# Tuning a minibinder against a heavy-metal-associated domain

The target is a heavy-metal-associated domain-containing protein from a Bacteroidota bacterium. Its binding site spans a helix, neighboring strands and nearby loops, and is rich in positively charged side chains.

Target sequence: MRAYIIAALFGGTGLWAQLDTIRVKSANIVCQTCRRTIIRGLSTQKGIRHVEVNVAQKTIQVVYRPDKTNPDRIRQAIARLGYDADEVPRDPAAFERLPACCKRPEAHEVGP

The starting minibinder has 65 residues: DPLRKMILRISIDIINDIIETLEDIVEFLKENGDSREAREIIRELESIIKKLAYIKSILLQELAQ

Backbone model:
């Protein structure tokens, strides 16, 4: 434990866990509310350490522990939130519960 | 502010480490504990994990600003 704390202070993140990154395409990301919903929903998923959402590119970048989760589970988690995830279609019931701005594909919010 | 973003990233990393440690403890207790006390400890740890995950989501959203 003490050696772990010392290594963390010196930035040795590769010493205790490997992290992988996946970039998932999600066509129904259309606004900043979509970004907030996705970040909140994925933050509770086991093995996910960082989430970045690009609304303009309609992509979700996820940093995760491959010993705790995998790309298929991440795609399924995104789909359960109501967002398409690469080849995994969104859960229709979850999509219908999203805020109105998340259900309007013509509303493309890329900035102010 | 690069300093603000750095503090947020460090905080997220620390919270991630804590969550993962608590998840490992929960897993151990589920595999090796069958007492009333073990089940009670599991419930408390899962509650703490949920609260930390919520805080993590707030920090991630702050970092995106």
């Amino acid at each position: 434990m003490r050696a772990y704390i010392i290594a963390a202070l010196f930035g040795g993140t590769g010493l205790w866990a490997q992290l992988d990154t996946i970039r998932v395409k999600s066509a129904n990301i259309v606004c900043q509310t979509c970004r907030r919903t996705i970040i909140r929903g994925l933050s509770t998923q086991k093995g996910i350490r960082h989430v970045e959402v690009n609304v303009a590119q309609k992509t979700i970048q996820v940093v995760y522990r491959p010993d705790k989760t995998n790309p298929d589970r991440i795609r399924q988690a995104i789909a359960r939130l109501g967002y398409d995830a690469d080849e995994v279609p969104r859960d229709p019931a979850a999509f219908e519960r999203l805020p109105a701005c998340c259900k309007r594909p013509e509303a493309h919010e890329v900035g102010p | 502010d690069p300093l603000r973003k750095m503090i947020l990233r460090i905080s997220i990393d620390i919270i991630n480490d804590i969550i993962e440690t608590l998840e490992d403890i929960v897993e151990f207790l589920k595999e090796n504990g069958d007492s009333r006390e073990a089940r009670e400890i599991i419930r408390e740890l899962e509650s703490i994990i949920k609260k930390l995950a919520y805080i993590k989501s707030i920090l991630l959203q702050e970092l995106a600003q």

Every structure and every effect on binding described here is a computed estimate, presumably reasonable but never measured.

The binder presents two helices. On helix 1, N16 hydrogen-bonds to the backbone of target R49, while D17, E20 and D24 form salt bridges among target R49, R65 and K68. On helix 2, K56 hydrogen-bonds to the backbone of target I48, and A53, S57, L60 and Q61 lie along the target's helix. Each round mutates the best design so far, called the incumbent.

## The charged face and the target backbone

Round 1 changes E to D at position 20, L to E at position 60 and Q to D at position 61. The variant's predicted affinity is far lower than the incumbent's.

On helix 1, the shorter D20 keeps the salt bridges to target R49 and R65. On helix 2, D61 gains one with target R36, and E60 hydrogen-bonds to target H50. However, L60 and Q61 both rested against target I39, and their replacements do not. Uncovering that hydrophobic side chain may cost more than the new polar contacts return, although no single mutation can be blamed.

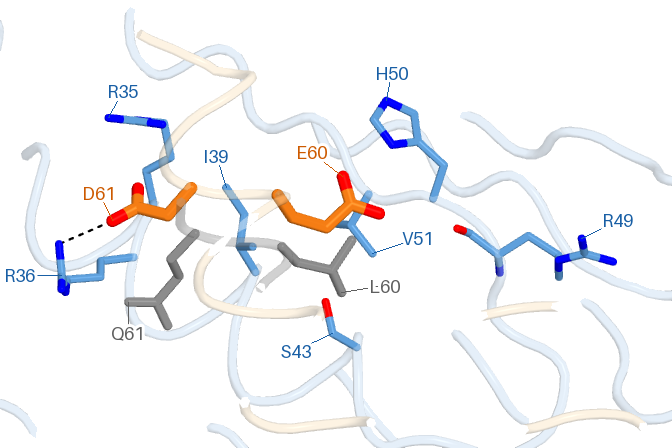
L to E at position 60 and Q to D at position 61, with old side chains in gray, new ones in orange, and target residues including R36, I39 and H50 in blue. Each close-up shows one of several predicted models, with close polar atoms joined by dashes; the description keeps to bonds found in a majority of the models.

Round 2 changes K to S at position 56. Applied to the incumbent, this is predicted to disfavor binding strongly. Binder K56 stretches past target S43 and R49 to reach the backbone of I48, whereas the serine variant has no reliably modelled placement on the target. Serine can also donate a hydrogen bond, but is probably too short to make this one.

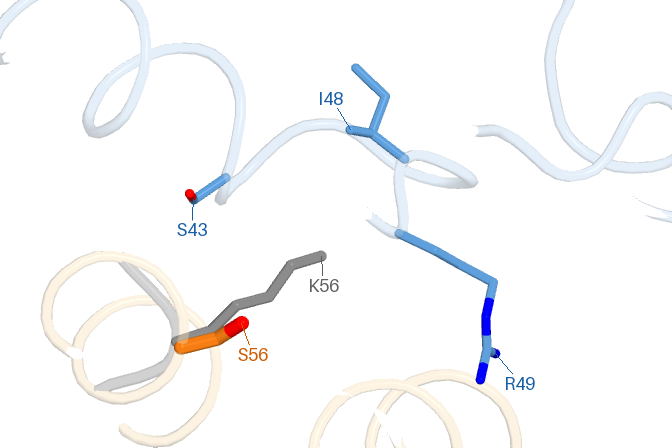
K to S at position 56, overlaid on the incumbent's pose near target S43, I48 and R49.

## The target's strand and the flanks of the site

Round 3 changes D to E at position 13, E to F at position 23 and A to Y at position 64. This variant is a keeper, predicted to bind the target better, and becomes the incumbent.

Binder D13 only grazed target R49; one carbon longer, E13 forms a salt bridge with it and hydrogen-bonds to target H50. F23 lies against target K46, as the glutamate did. At the end of helix 2, A64 hardly reached target R35, while Y64 covers target V51 and E52 and hydrogen-bonds to H50. Elsewhere, binder E27 pairs with target K46, and binder Q61 gains a backbone hydrogen bond with target R35. Better reach to the strand is a plausible explanation, but the mutations arrive as a group.

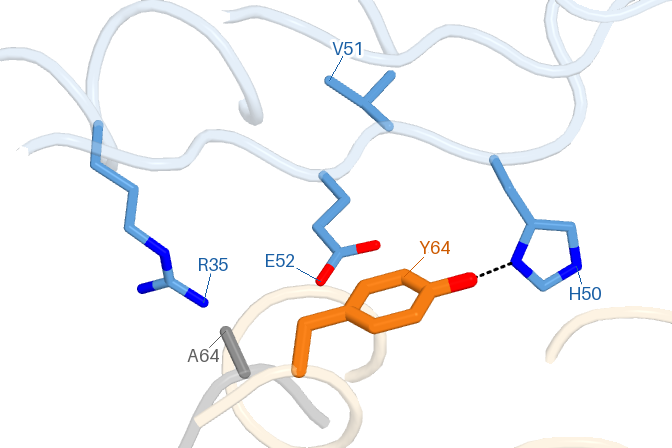
A to Y at position 64, with target R35, H50, V51 and E52.

Round 4 changes D to A at position 24, Y to L at position 54 and S to T at position 57. Set against the new incumbent, the variant is expected to bind much more weakly.

A24 loses the salt bridge to target K68, and L54 only brushes target R40, where the tyrosine lay against it. T57 keeps serine's contacts with target I39 and R40, but binder K56 slips away from target R49. The lost charge pair is one reasonable suspect among several.

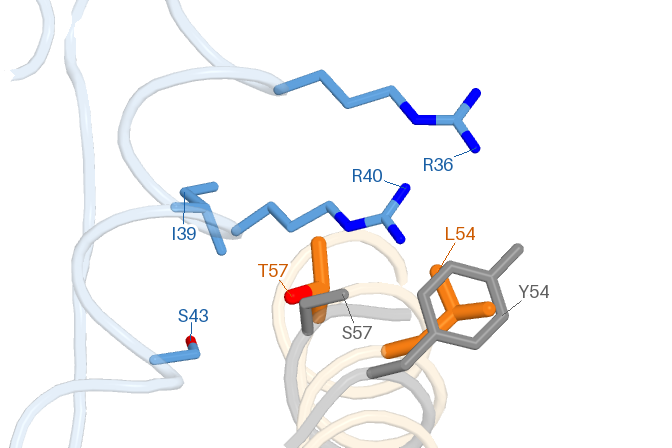
S to T at position 57 and Y to L at position 54, with target R36, I39, R40 and S43.

## Around target R49 and H50

Round 5 changes N to Y at position 16. Modelled recognition of the target is far poorer. Binder N16 sits against target R49 and hydrogen-bonds to its backbone; with tyrosine, no dependable bound arrangement emerges. A large ring probably cannot reproduce the small amide's close approach.

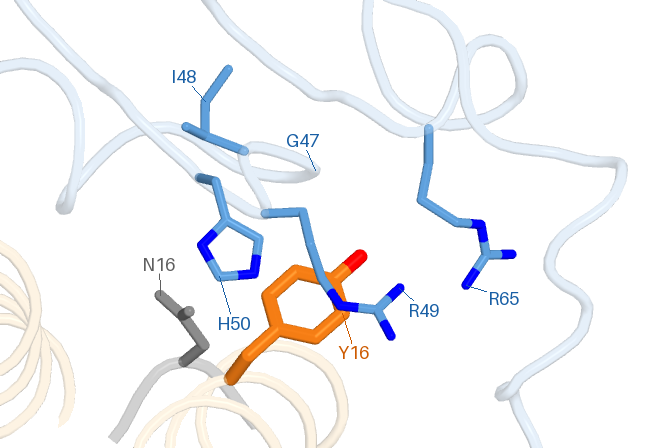
N to Y at position 16, with target I48, R49 and H50.

Round 6 changes N to E at position 16, which greatly weakens predicted binding. An acid might seem a natural partner for target R49, yet the complex becomes uncertain. Asparagine's hydrogen bond is to the backbone of that residue, so geometry likely matters more here than complementary charge.

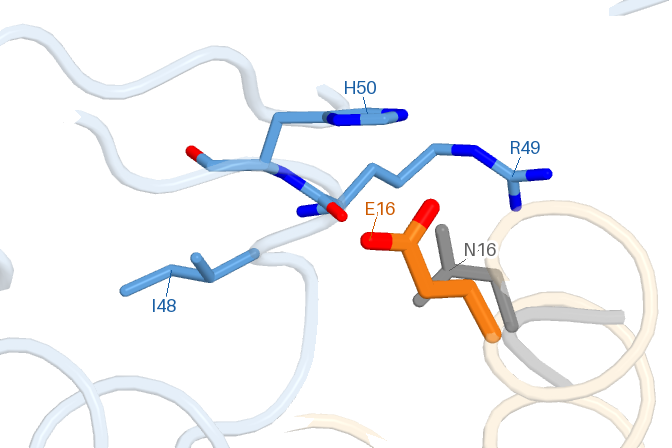
N to E at position 16, overlaid on the incumbent's pose near target I48, R49 and H50.

Round 7 changes E to F at position 13, E to Y at position 27 and L to V at position 60. Compared with the incumbent, computed affinity appears much lower.

The new contacts cannot be assigned reliably. Chemically, the aromatic rings cannot preserve the salt bridges from binder E13 and E27 to target R49 and K46, and valine has less reach than leucine toward target I39 and H50. Any of these could contribute.

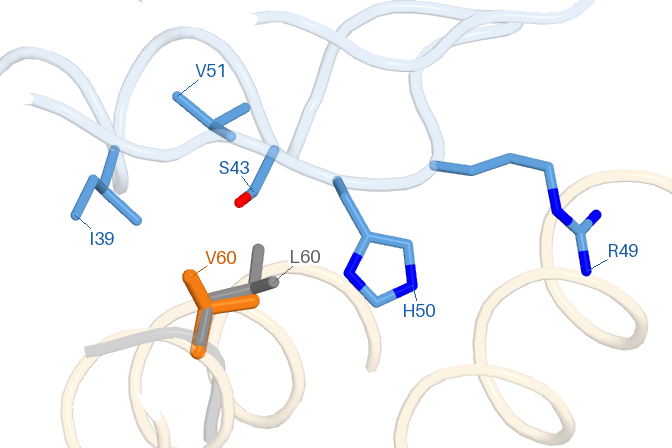
L to V at position 60, overlaid on the incumbent's pose near target I39 and H50.

## The target's helix and the neighboring basic patch

Round 8 changes Y to D at position 54. In the prediction this is roughly binding-neutral, and the incumbent keeps Y54. The ring's contact with target R40 gives way to a salt bridge with the same residue. Arginine offers both a flat surface and a charge, so one interaction may simply compensate for the other.

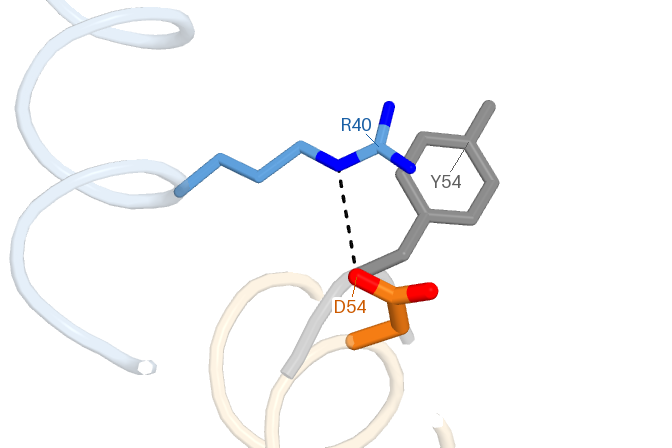
Y to D at position 54, with target R40.

Round 9 changes F to M at position 23, K to R at position 56 and L to R at position 63. The variant is dropped, as it is predicted to bind far worse.

In the incumbent, F23 contacts target K46 and L63 just skims target H50; the variant has no trustworthy docked structure. Arginine preserves the charge of binder K56, but its broad tip may fit poorly against the backbone of target I48. The accompanying mutations leave that idea unproven.

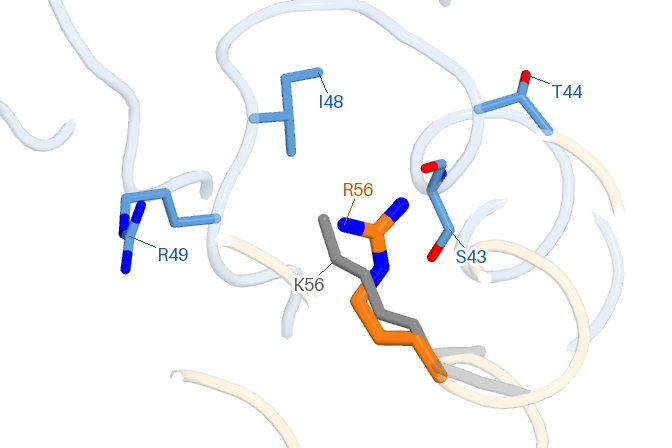
K to R at position 56, overlaid on the incumbent's pose near target S43, I48 and R49.

Round 10 changes I to Q at position 12, E to Q at position 20 and L to T at position 63. Next to the incumbent, this variant is modelled as a much weaker binder.

Its position on the target is unresolved. Glutamine keeps the shape of binder E20 but lacks the charge that pairs with target R49 and R65. The other mutations remove hydrophobic surface near target H50, which I12 contacts and L63 grazes. Both effects may matter.

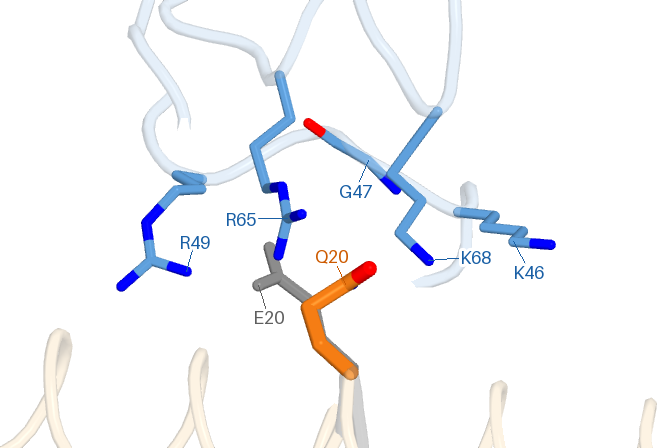
E to Q at position 20, overlaid on the incumbent's pose near target R49, R65 and K68.

Round 11 changes E to A at position 20, Y to F at position 54 and K to E at position 56. Predicted recognition of the target is much poorer.

No convincing complex is available to inspect. F54 retains a ring that could meet target R40, but A20 cannot form salt bridges to target R49 and R65. Unlike lysine, E56 cannot donate a hydrogen bond to the backbone of target I48. These last two mutations are the likelier causes.

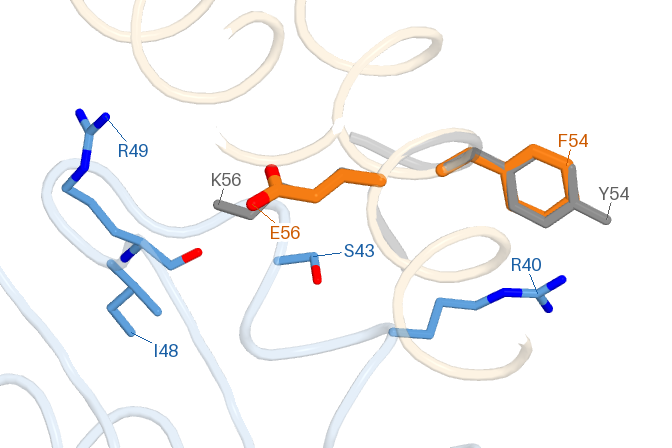
K to E at position 56 and Y to F at position 54, overlaid on the incumbent's pose near target R40, S43 and I48.

Round 12 changes A to L at position 53, K to E at position 56 and L to G at position 63. Together they sharply weaken computed binding.

Again the binder's placement is uncertain. Besides removing the lysine that reaches target I48, the variant adds bulk where A53 meets target T44. Glycine also tends to destabilize helices, so replacing L63 could matter despite its faint contact with target H50.

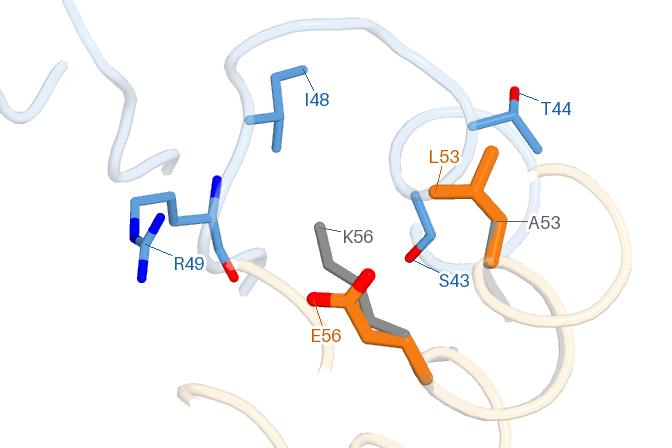
A to L at position 53 and K to E at position 56, overlaid on the incumbent's pose near target S43, T44 and I48.

Round 13 changes F to H at position 23, A to I at position 53 and S to Y at position 57. Expected affinity falls far below the incumbent's.

Binder F23 lies on target K46, while the small A53 and S57 fit against target T44, I39 and R40. Enlarging both small residues could hold helix 2 away from the target, though the variant's structure is too doubtful to confirm it.

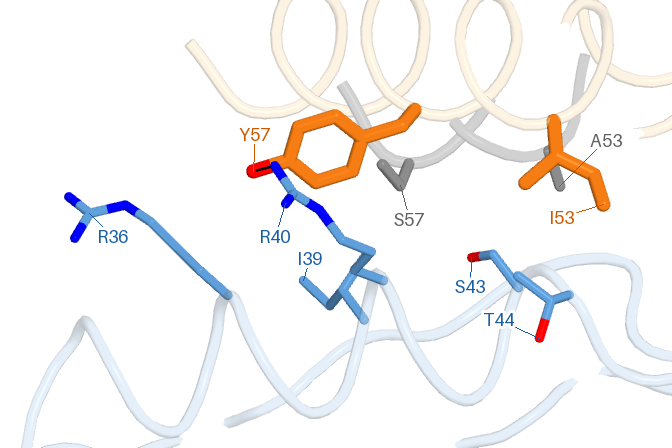
S to Y at position 57 and A to I at position 53, with target I39, R40, S43 and T44.

## Polar contacts along the strands

Round 14 changes Y to F at position 64. Made in the incumbent, this mutation is predicted to disfavor binding. F64 still touches target E52, but loses the hydrogen bond to H50 and the contact with V51. Only a hydroxyl has been removed, which suggests that this group both bonds to the target and positions the ring.

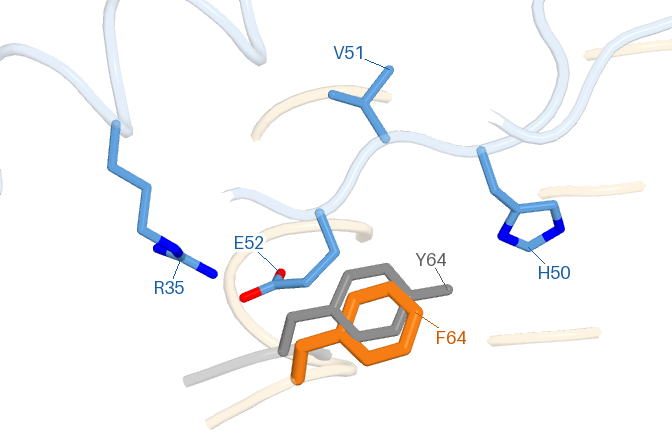
Y to F at position 64, with target H50, V51 and E52.

Round 15 changes E to K at position 20. This one is discarded, with far worse predicted binding. The glutamate bridged target R49 and R65, and the lysine variant finds no credible binding position. Repulsion from those arginines is the likely reason, in keeping with the poor showing of the combinations that made this position neutral.

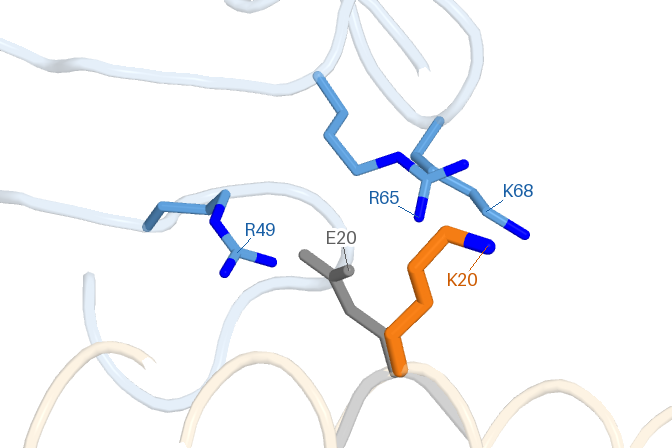
E to K at position 20, overlaid on the incumbent's pose near target R49, R65 and K68.

## From target S43 to R49

Round 16 changes K to W at position 56. Versus the incumbent, the variant is computed to bind much more weakly.

W56 still contacts target S43, but gives up R49 and the hydrogen bond to the I48 backbone. Helix 1 contacts change too: N16 trades the backbone of target R49 for its side chain and the I48 backbone. Binder E20 gains a hydrogen bond to the backbone of target G47 but loses its R49 salt bridge, and E13 loses its bond to target H50. Taken with the serine result, this suggests that lysine's long, slender shape and amino tip help align the wider interface.

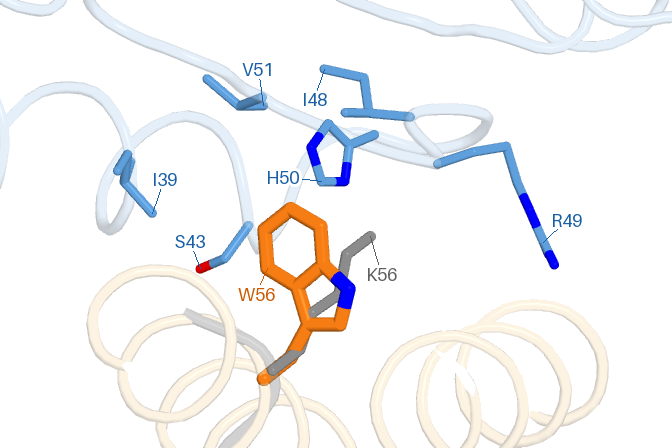
K to W at position 56, with target S43, I48, R49 and H50.

Round 17 changes A to G at position 53. Predicted recognition of the target is better, and the variant becomes the incumbent.

A53 pressed against target T44, whereas G53 only brushes S43 and T44. Meanwhile binder K56 gains a hydrogen bond to the backbone of target S43 and F23 gains contact with target Q45, although Q61 loses its bond with target R35. Removing a methyl group may let the binder settle closer, outweighing glycine's usual cost in a helix. The combinations with leucine or isoleucine here fit that reading.

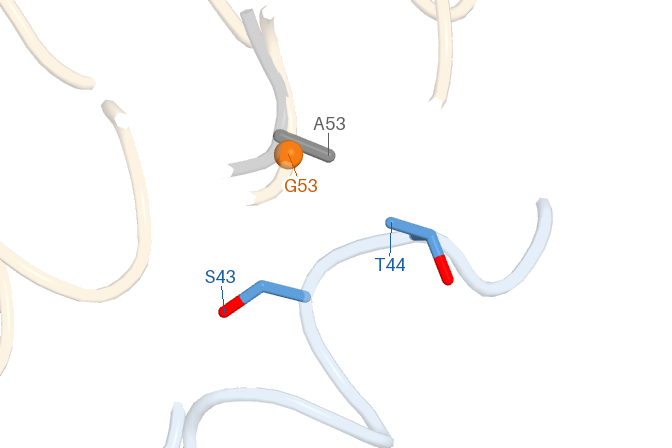
A to G at position 53, with target S43 and T44.

Round 18 changes N to Q at position 16, which is predicted to weaken binding greatly. Glutamine retains the amide that N16 offers to the backbone of target R49, yet the variant cannot be placed with confidence. One extra carbon probably spoils the geometry, consistent with the results for the larger tyrosine and glutamate.

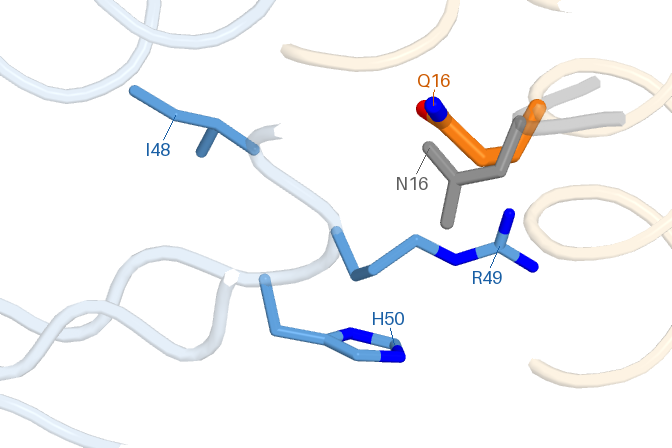
N to Q at position 16, overlaid on the incumbent's pose near target I48, R49 and H50.

## The whole interface

The best design comes from round 17. It carries D to E at position 13, E to F at position 23, A to G at position 53 and A to Y at position 64. It is predicted to bind better than the starting design, with a confidently modelled interface.

Final sequence: DPLRKMILRISIEIINDIIETLFDIVEFLKENGDSREAREIIRELESIIKKLGYIKSILLQELYQ

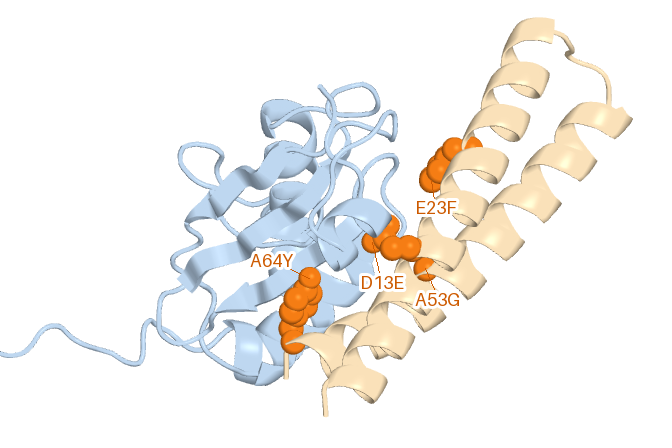
The final complex, with the target in pale blue, the binder in pale orange and side chains that differ from the start as orange spheres.

The predictions favor an acidic helix 1, with E13, D17, E20, D24 and E27 facing target R49, R65, K68 and K46. They are especially particular about binder N16 and K56, which hydrogen-bond to the target's backbone: the first calls for a short amide, the second for a long, slim amine.

Around these, the predictions favor glycine at position 53 and tyrosine, with its hydroxyl, at position 64. Position 54 accepts either tyrosine or aspartate against target R40. With less certainty, since they change only in combinations, it is worth keeping L60 over target I39, I12 by target H50, F23 by target Q45 and K46, and a small residue at position 57.

The changes to avoid are a positive charge at position 20, a larger residue at position 16, replacement of K56 and, probably, added bulk at positions 53 and 57 or acids in place of the residues covering target I39.